Nanobody replacements against a RelE family toxin from Ferroplasma acidiphilum

This site asks a binder to cover hydrophobic side chains that lie among charges of both signs, on a surface built from a strand and neighbouring helices. The target is a RelE family toxin of a type II toxin-antitoxin system from Ferroplasma acidiphilum, and the binder is a nanobody. Structures and outcomes alike come from computer prediction, with nothing measured in an assay.

Target sequence: MTFEIVLTNEAENFIKKCDKDIRNRILKSIRRLEDDPEIEKPLTSILTGLWSLRIVDYRAIYQIKNNKLTVVVIKIGHRKNVY

Starting nanobody: EVQLVESGGGLVQAGDSLRLSCTASGRDSNPSVMAWFRQAPGKEREFVSVINRLLGRTDYADSVRGRFSISADSAKNTVYLQMNSLKPEDTAVYYCAVLGFRLRPRSLAVDEVNHWGQGTQVTVSS

Numbering is sequential along each chain, not by an antibody scheme. Replacements are always in the nanobody, and each variant is made from and compared with the working design, the best so far.

F101M changes a CDR3 phenylalanine that forms a backbone hydrogen bond with the toxin's Leu7 and lies against its Leu7, Glu12 and Ile15. Predicted affinity is lower. Methionine keeps the other contacts but misses toxin Ile15, as the nanobody's Leu54 now does too, so poorer coverage of that hydrophobic residue may be the cost.

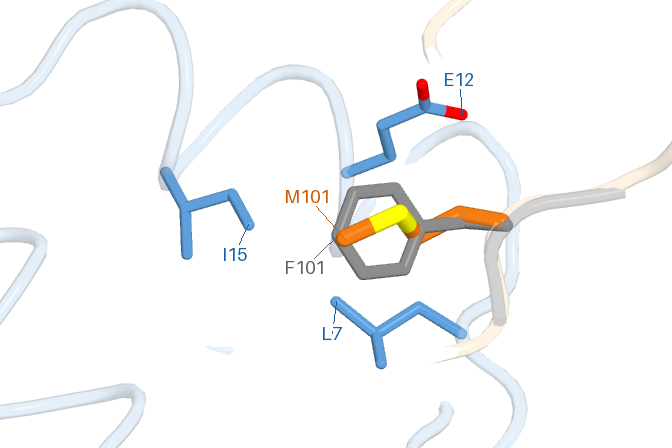
F101M is shown with toxin Leu7, Glu12 and Ile15, with the old side chain gray, the new one orange and target residues blue. These views use one predicted model apiece and draw its polar contacts as dashes; the text goes by what most predictions agree on, which may be fewer bonds.

R104F replaces a CDR3 arginine that rests against the toxin's Arg31 and Glu34, close to the like charge of the first and salt-bridged to the second. The modelled interface deteriorates. Phenylalanine touches both residues without the charge pair, suggesting that the bridge is worth more than the repulsion costs.

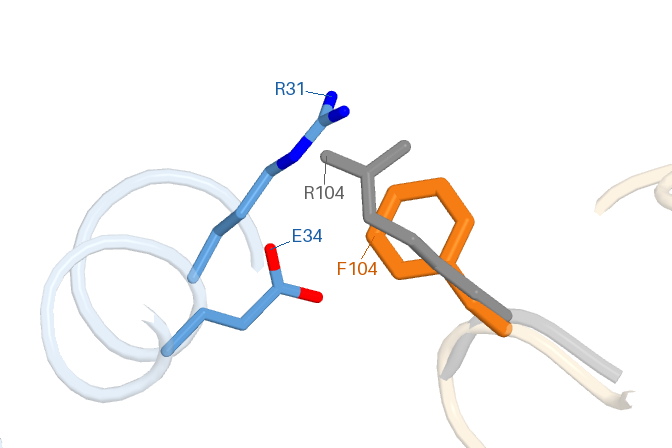
R104F is shown with toxin Arg31 and Glu34.

R104L changes the same arginine, together with E112N, which removes an acid near the toxin's Glu4. The pair is predicted to impair binding. Leu104 only grazes toxin Glu4 and Glu34, and Asn112 has no stable contact. The lost salt bridge is again a plausible cause, though the two effects cannot be separated.

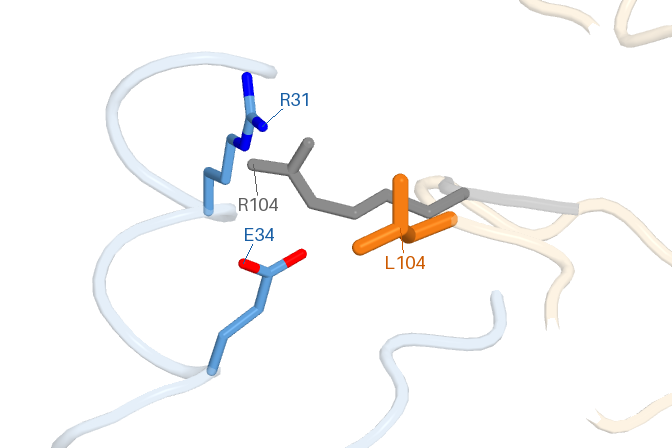
R104L is shown with toxin Arg31 and Glu34.

P31R, at a CDR1 proline with no stable toxin contact, comes with F101M, at the phenylalanine beside toxin Leu7, Glu12 and Ile15. This variant is predicted to bind more tightly and becomes the working design. The nanobody's new Arg31 hydrogen-bonds to toxin Asn9 and Asn13 and forms a salt bridge with Glu12, despite the nearby positive Lys16. Met101 behaves as before, while nanobody Leu103 loses touch with the toxin's Arg31. Since F101M alone was unfavorable, the gain probably comes from the arginine, whose long side chain can serve several polar partners at once.

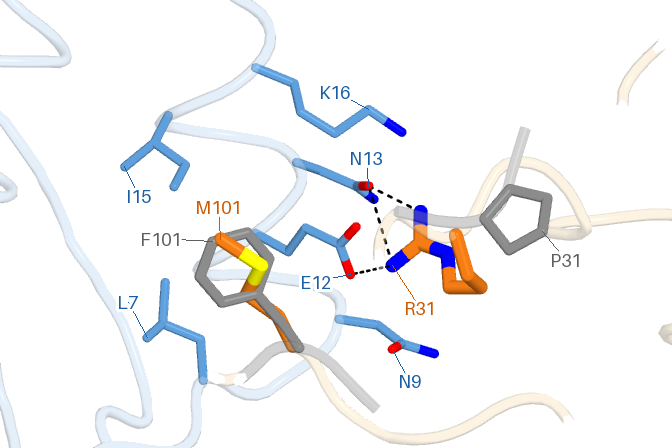
F101M and P31R are shown with toxin Leu7, Asn9, Glu12, Asn13, Ile15 and Lys16.

R57G removes a CDR2 arginine whose only listed interaction is its closeness to the toxin's Arg31. The modelled interface improves, and the replacement is carried forward. Glycine makes no lasting contact, so relief of repulsion is the likely reason. Unlike nanobody Arg104, this arginine had no salt bridge to compensate.

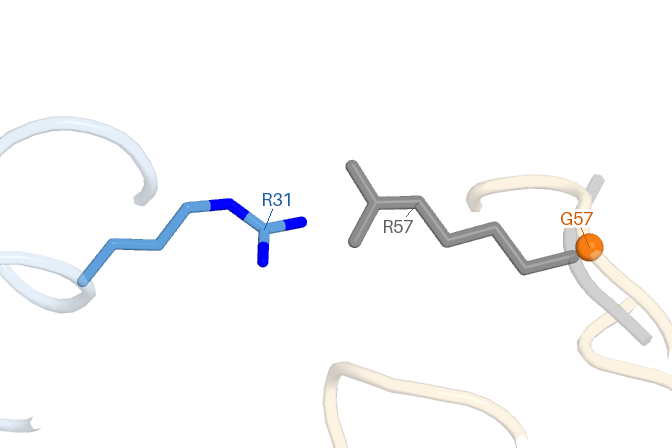
R57G is shown with toxin Arg31.

S32L replaces a CDR1 serine that hydrogen-bonds to toxin Glu12 through both backbone and side chain. It is predicted to impair binding. Leucine retains the backbone bond and leans on toxin Glu12 and Lys16, and nanobody Asp28 gains a hydrogen bond to toxin Asn9. These apparently do not repay the loss of a hydroxyl suited to the acid.

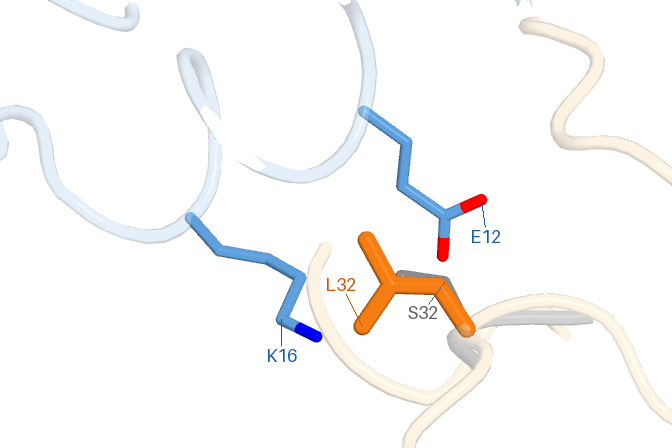
S32L is shown with toxin Glu12 and Lys16.

L54H and L103I are made together. In the working design, Leu54 of CDR2 lies against toxin Lys16 and Arg23, while Leu103 of CDR3 touches toxin Ile5 and shares a backbone hydrogen bond with it. Predicted affinity is much lower. His54 keeps only Lys16. Ile103 reaches toxin Ile5, Leu7, Leu27, Ile30 and Arg31 but loses the backbone bond. Nanobody Arg102 gains contact with toxin Glu4 and Val6, while Arg106 loses its salt bridge to that Glu4. Branching near the backbone may disturb the strand pairing, although the histidine could also be responsible.

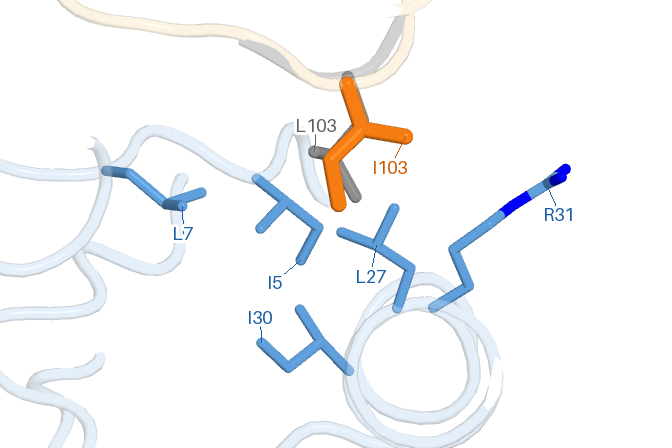
L103I is shown with toxin Ile5, Leu7, Leu27, Ile30 and Arg31.

M101W and L103F enlarge the residues that pair with the backbone of toxin Leu7 and Ile5, respectively. The variant is predicted to bind far more weakly. Between them, the rings extend to toxin Ile15, Leu27, Ile30 and Arg31, and nanobody Asp28 bonds to toxin Asn9 and Asn13. However, both backbone bonds disappear, as does the contact of nanobody Leu55 with toxin Leu27. The combined bulk probably pushes the loop away from the strand.

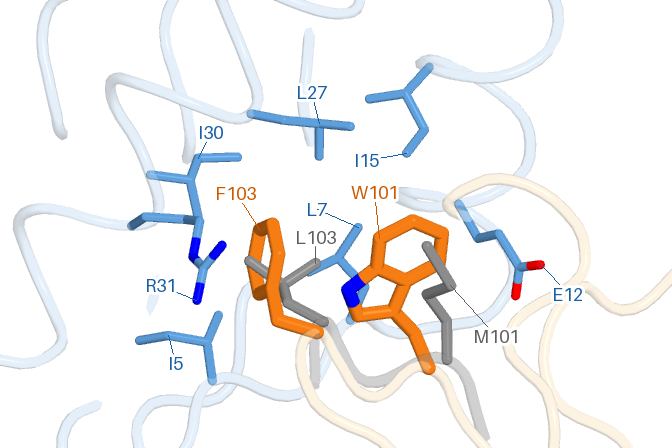
M101W and L103F are shown with toxin Ile5, Leu7, Glu12, Ile15, Leu27, Ile30 and Arg31.

L54M changes the leucine against toxin Lys16 and Arg23, and R106S removes a CDR3 salt bridge to toxin Glu4. The modelled interface deteriorates. Met54 trades Arg23 for toxin Ile15, Ser106 has no stable partner, and nanobody Leu55 leaves toxin Leu27. Either the missing charge pair or the altered CDR2 packing could account for it.

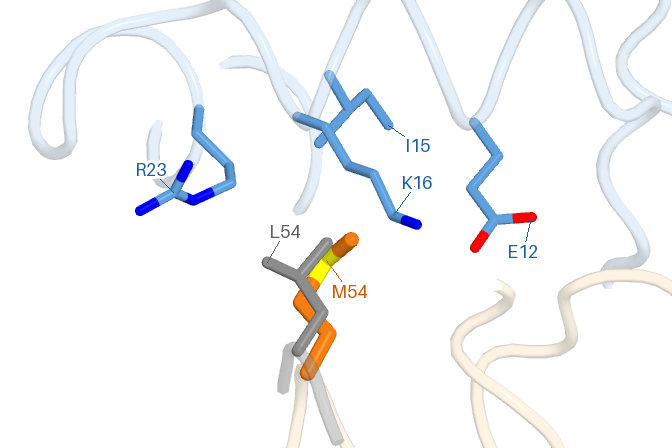
L54M is shown with toxin Glu12, Ile15, Lys16 and Arg23.

M101Q and R102N replace the methionine against toxin Leu7 and Glu12 and the arginine salt-bridged to toxin Glu4. Together they are predicted to impair binding severely. The model cannot place this nanobody reliably, so no new contacts can be described. Giving up a hydrophobic side chain and a charge pair at once may leave CDR3 too little to hold it.

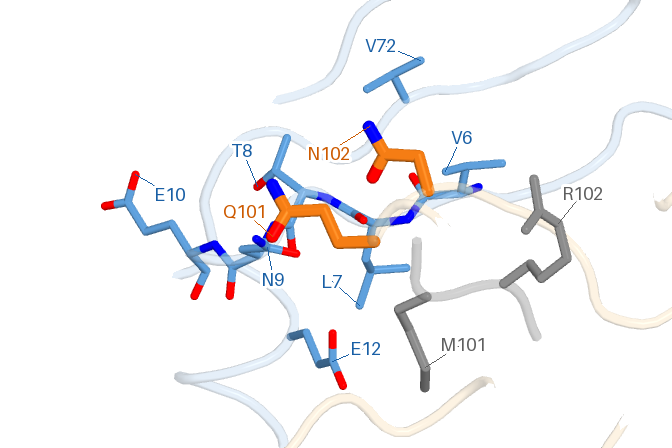
M101Q and R102N are laid onto the earlier design's pose, with toxin Val6, Leu7, Thr8, Asn9, Glu10, Glu12 and Val72.

R31E reverses the charge of the nanobody arginine that engages toxin Asn9, Glu12 and Asn13. Predicted affinity is far lower. Glutamate merely brushes toxin Asn9, Glu12 and Lys16, with the hydrogen bonds and salt bridge gone. This position seems to answer to the acidic Glu12 more than to the basic Lys16.

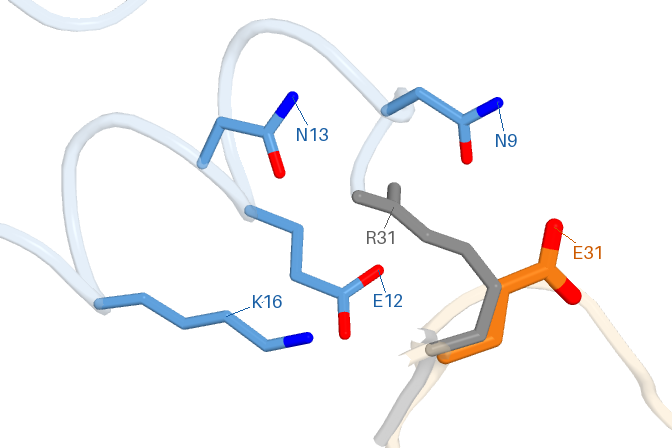
R31E is shown with toxin Asn9, Glu12, Asn13 and Lys16.

L54I and L55Y alter adjacent CDR2 leucines, the first against toxin Lys16 and Arg23, the second against toxin Leu27. The modelled interface deteriorates sharply. Ile54 makes only glancing contact with Lys16, Arg23 and Leu27, while Tyr55 lies on toxin Leu27 and Arg31. The new shapes may fit the helices poorly, but neither replacement can be singled out.

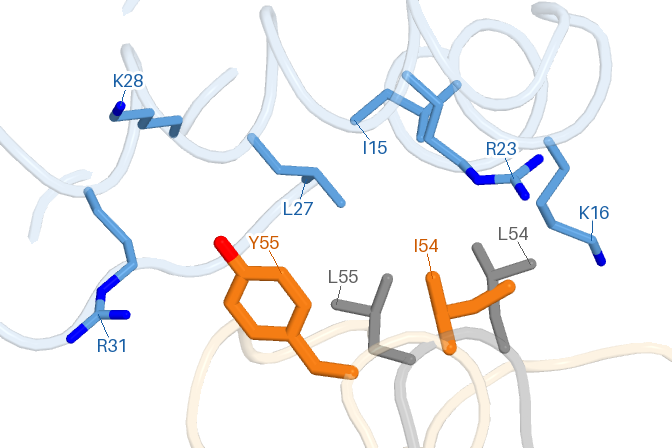
L54I and L55Y are shown with toxin Ile15, Lys16, Arg23, Leu27, Lys28 and Arg31.

G100L adds a side chain to a CDR3 glycine that has no stable toxin contact. It is predicted to improve binding and joins the working design. Leucine covers toxin Val6 and Thr8, nanobody Met101 now reaches toxin Ile15, and nanobody Arg102 settles against toxin Glu4 and Val6. The leucine probably buries unused nonpolar surface and helps seat its neighbours, with the backbone bond at 101 intact.

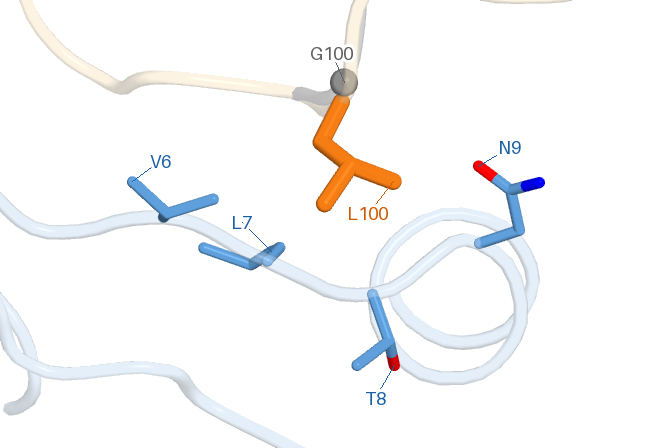
G100L is shown with toxin Val6, Leu7, Thr8 and Asn9.

R102H replaces the arginine that now lies along toxin Glu4 and Val6 and is salt-bridged to Glu4. Predicted affinity is essentially unchanged, and the working design stays. Histidine touches both residues and hydrogen-bonds to Glu4, while nanobody Leu103 gains toxin Leu7. A hydrogen bond with similar packing appears able to stand in for this salt bridge.

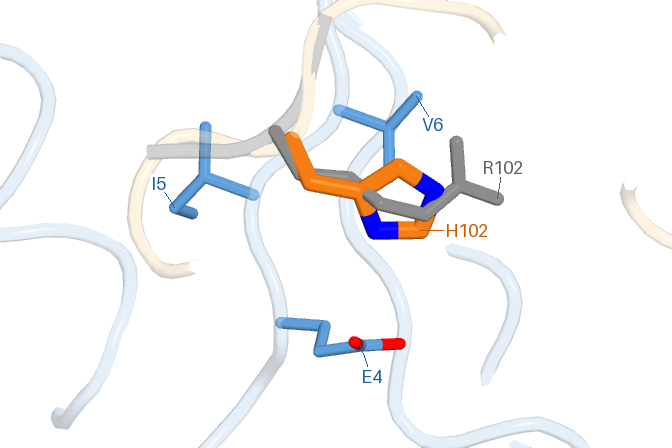
R102H is shown with toxin Glu4, Ile5 and Val6.

N30D changes a CDR1 asparagine whose backbone bonds to toxin Lys16, and A109S changes a CDR3 alanine with no stable contact. The modelled interface is about as good as before, and neither is kept. Asp30 preserves the backbone bond and adds a salt bridge to Lys16, while Ser109 finds no partner. The contacts do not explain why the added bridge brings no net gain.

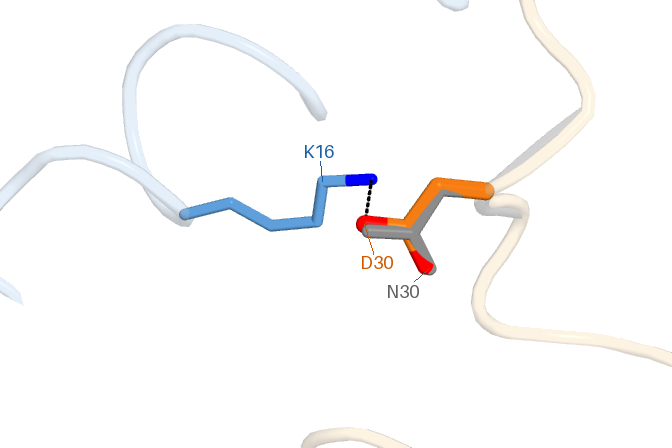
N30D is shown with toxin Lys16.

L54F puts a ring in place of the leucine, which by now touches toxin Ile15, Lys16 and Arg23. The variant is predicted to bind about as tightly, so leucine stays. Phenylalanine keeps Lys16 and Arg23 but misses Ile15, while nanobody Ser32 gains a hydrogen bond to toxin Lys16 and Leu103 reaches toxin Leu7. These changes may roughly cancel.

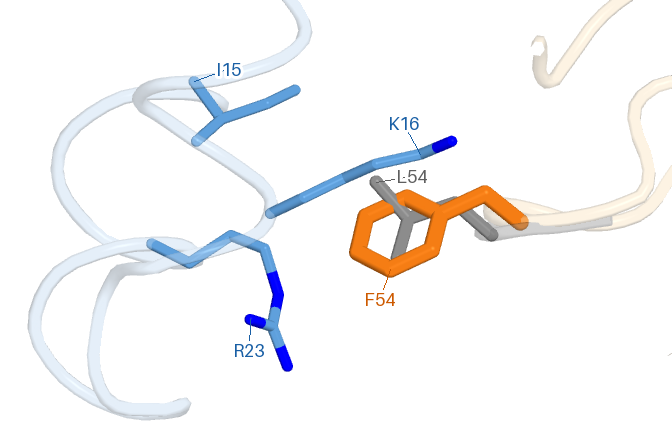
L54F is shown with toxin Ile15, Lys16 and Arg23.

The best design carries P31R, R57G, G100L and F101M. Its interface is modelled with confidence, and its predicted affinity is far higher than that of the start.

Final nanobody: EVQLVESGGGLVQAGDSLRLSCTASGRDSNRSVMAWFRQAPGKEREFVSVINRLLGGTDYADSVRGRFSISADSAKNTVYLQMNSLKPEDTAVYYCAVLLMRLRPRSLAVDEVNHWGQGTQVTVSS

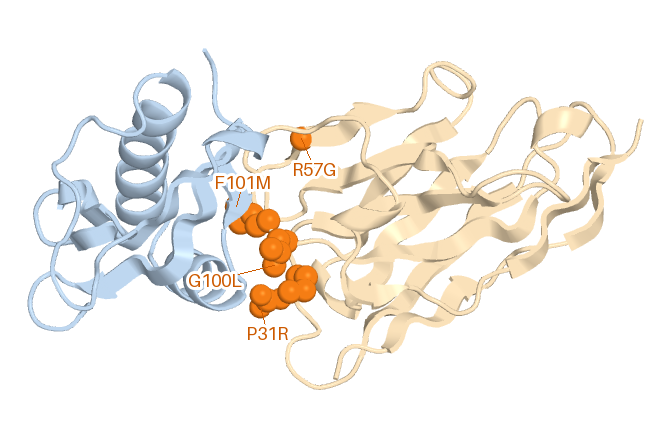
The whole final complex is shown with the toxin pale blue, the nanobody pale orange and the side chains that differ from the start as orange spheres.

The predictions favor a CDR3 that runs along the toxin's strand. Leucine at 100 covers toxin Val6 and Thr8, and a hydrophobic residue at 101 keeps the backbone bond to toxin Leu7. Methionine serves there, though it was never shown to beat phenylalanine. Leucine at 103 meets toxin Ile5. Variants that touched more hydrophobic surface here while losing backbone bonds fared much worse.

Around that core, the predictions favor arginine at nanobody position 31 for toxin Asn9, Glu12 and Asn13, serine at 32 for toxin Glu12, and arginine at 104 for toxin Glu34. Toxin Glu4 accepts arginine or histidine at 102, and Arg106 may help. In CDR2, leucine or phenylalanine suits 54, with leucine retained at 55 against toxin Leu27. The predictions disfavor an acid at 31, leucine at 32, large rings at 101 and 103 together, and a positive charge near the toxin's Arg31 that has no acidic partner.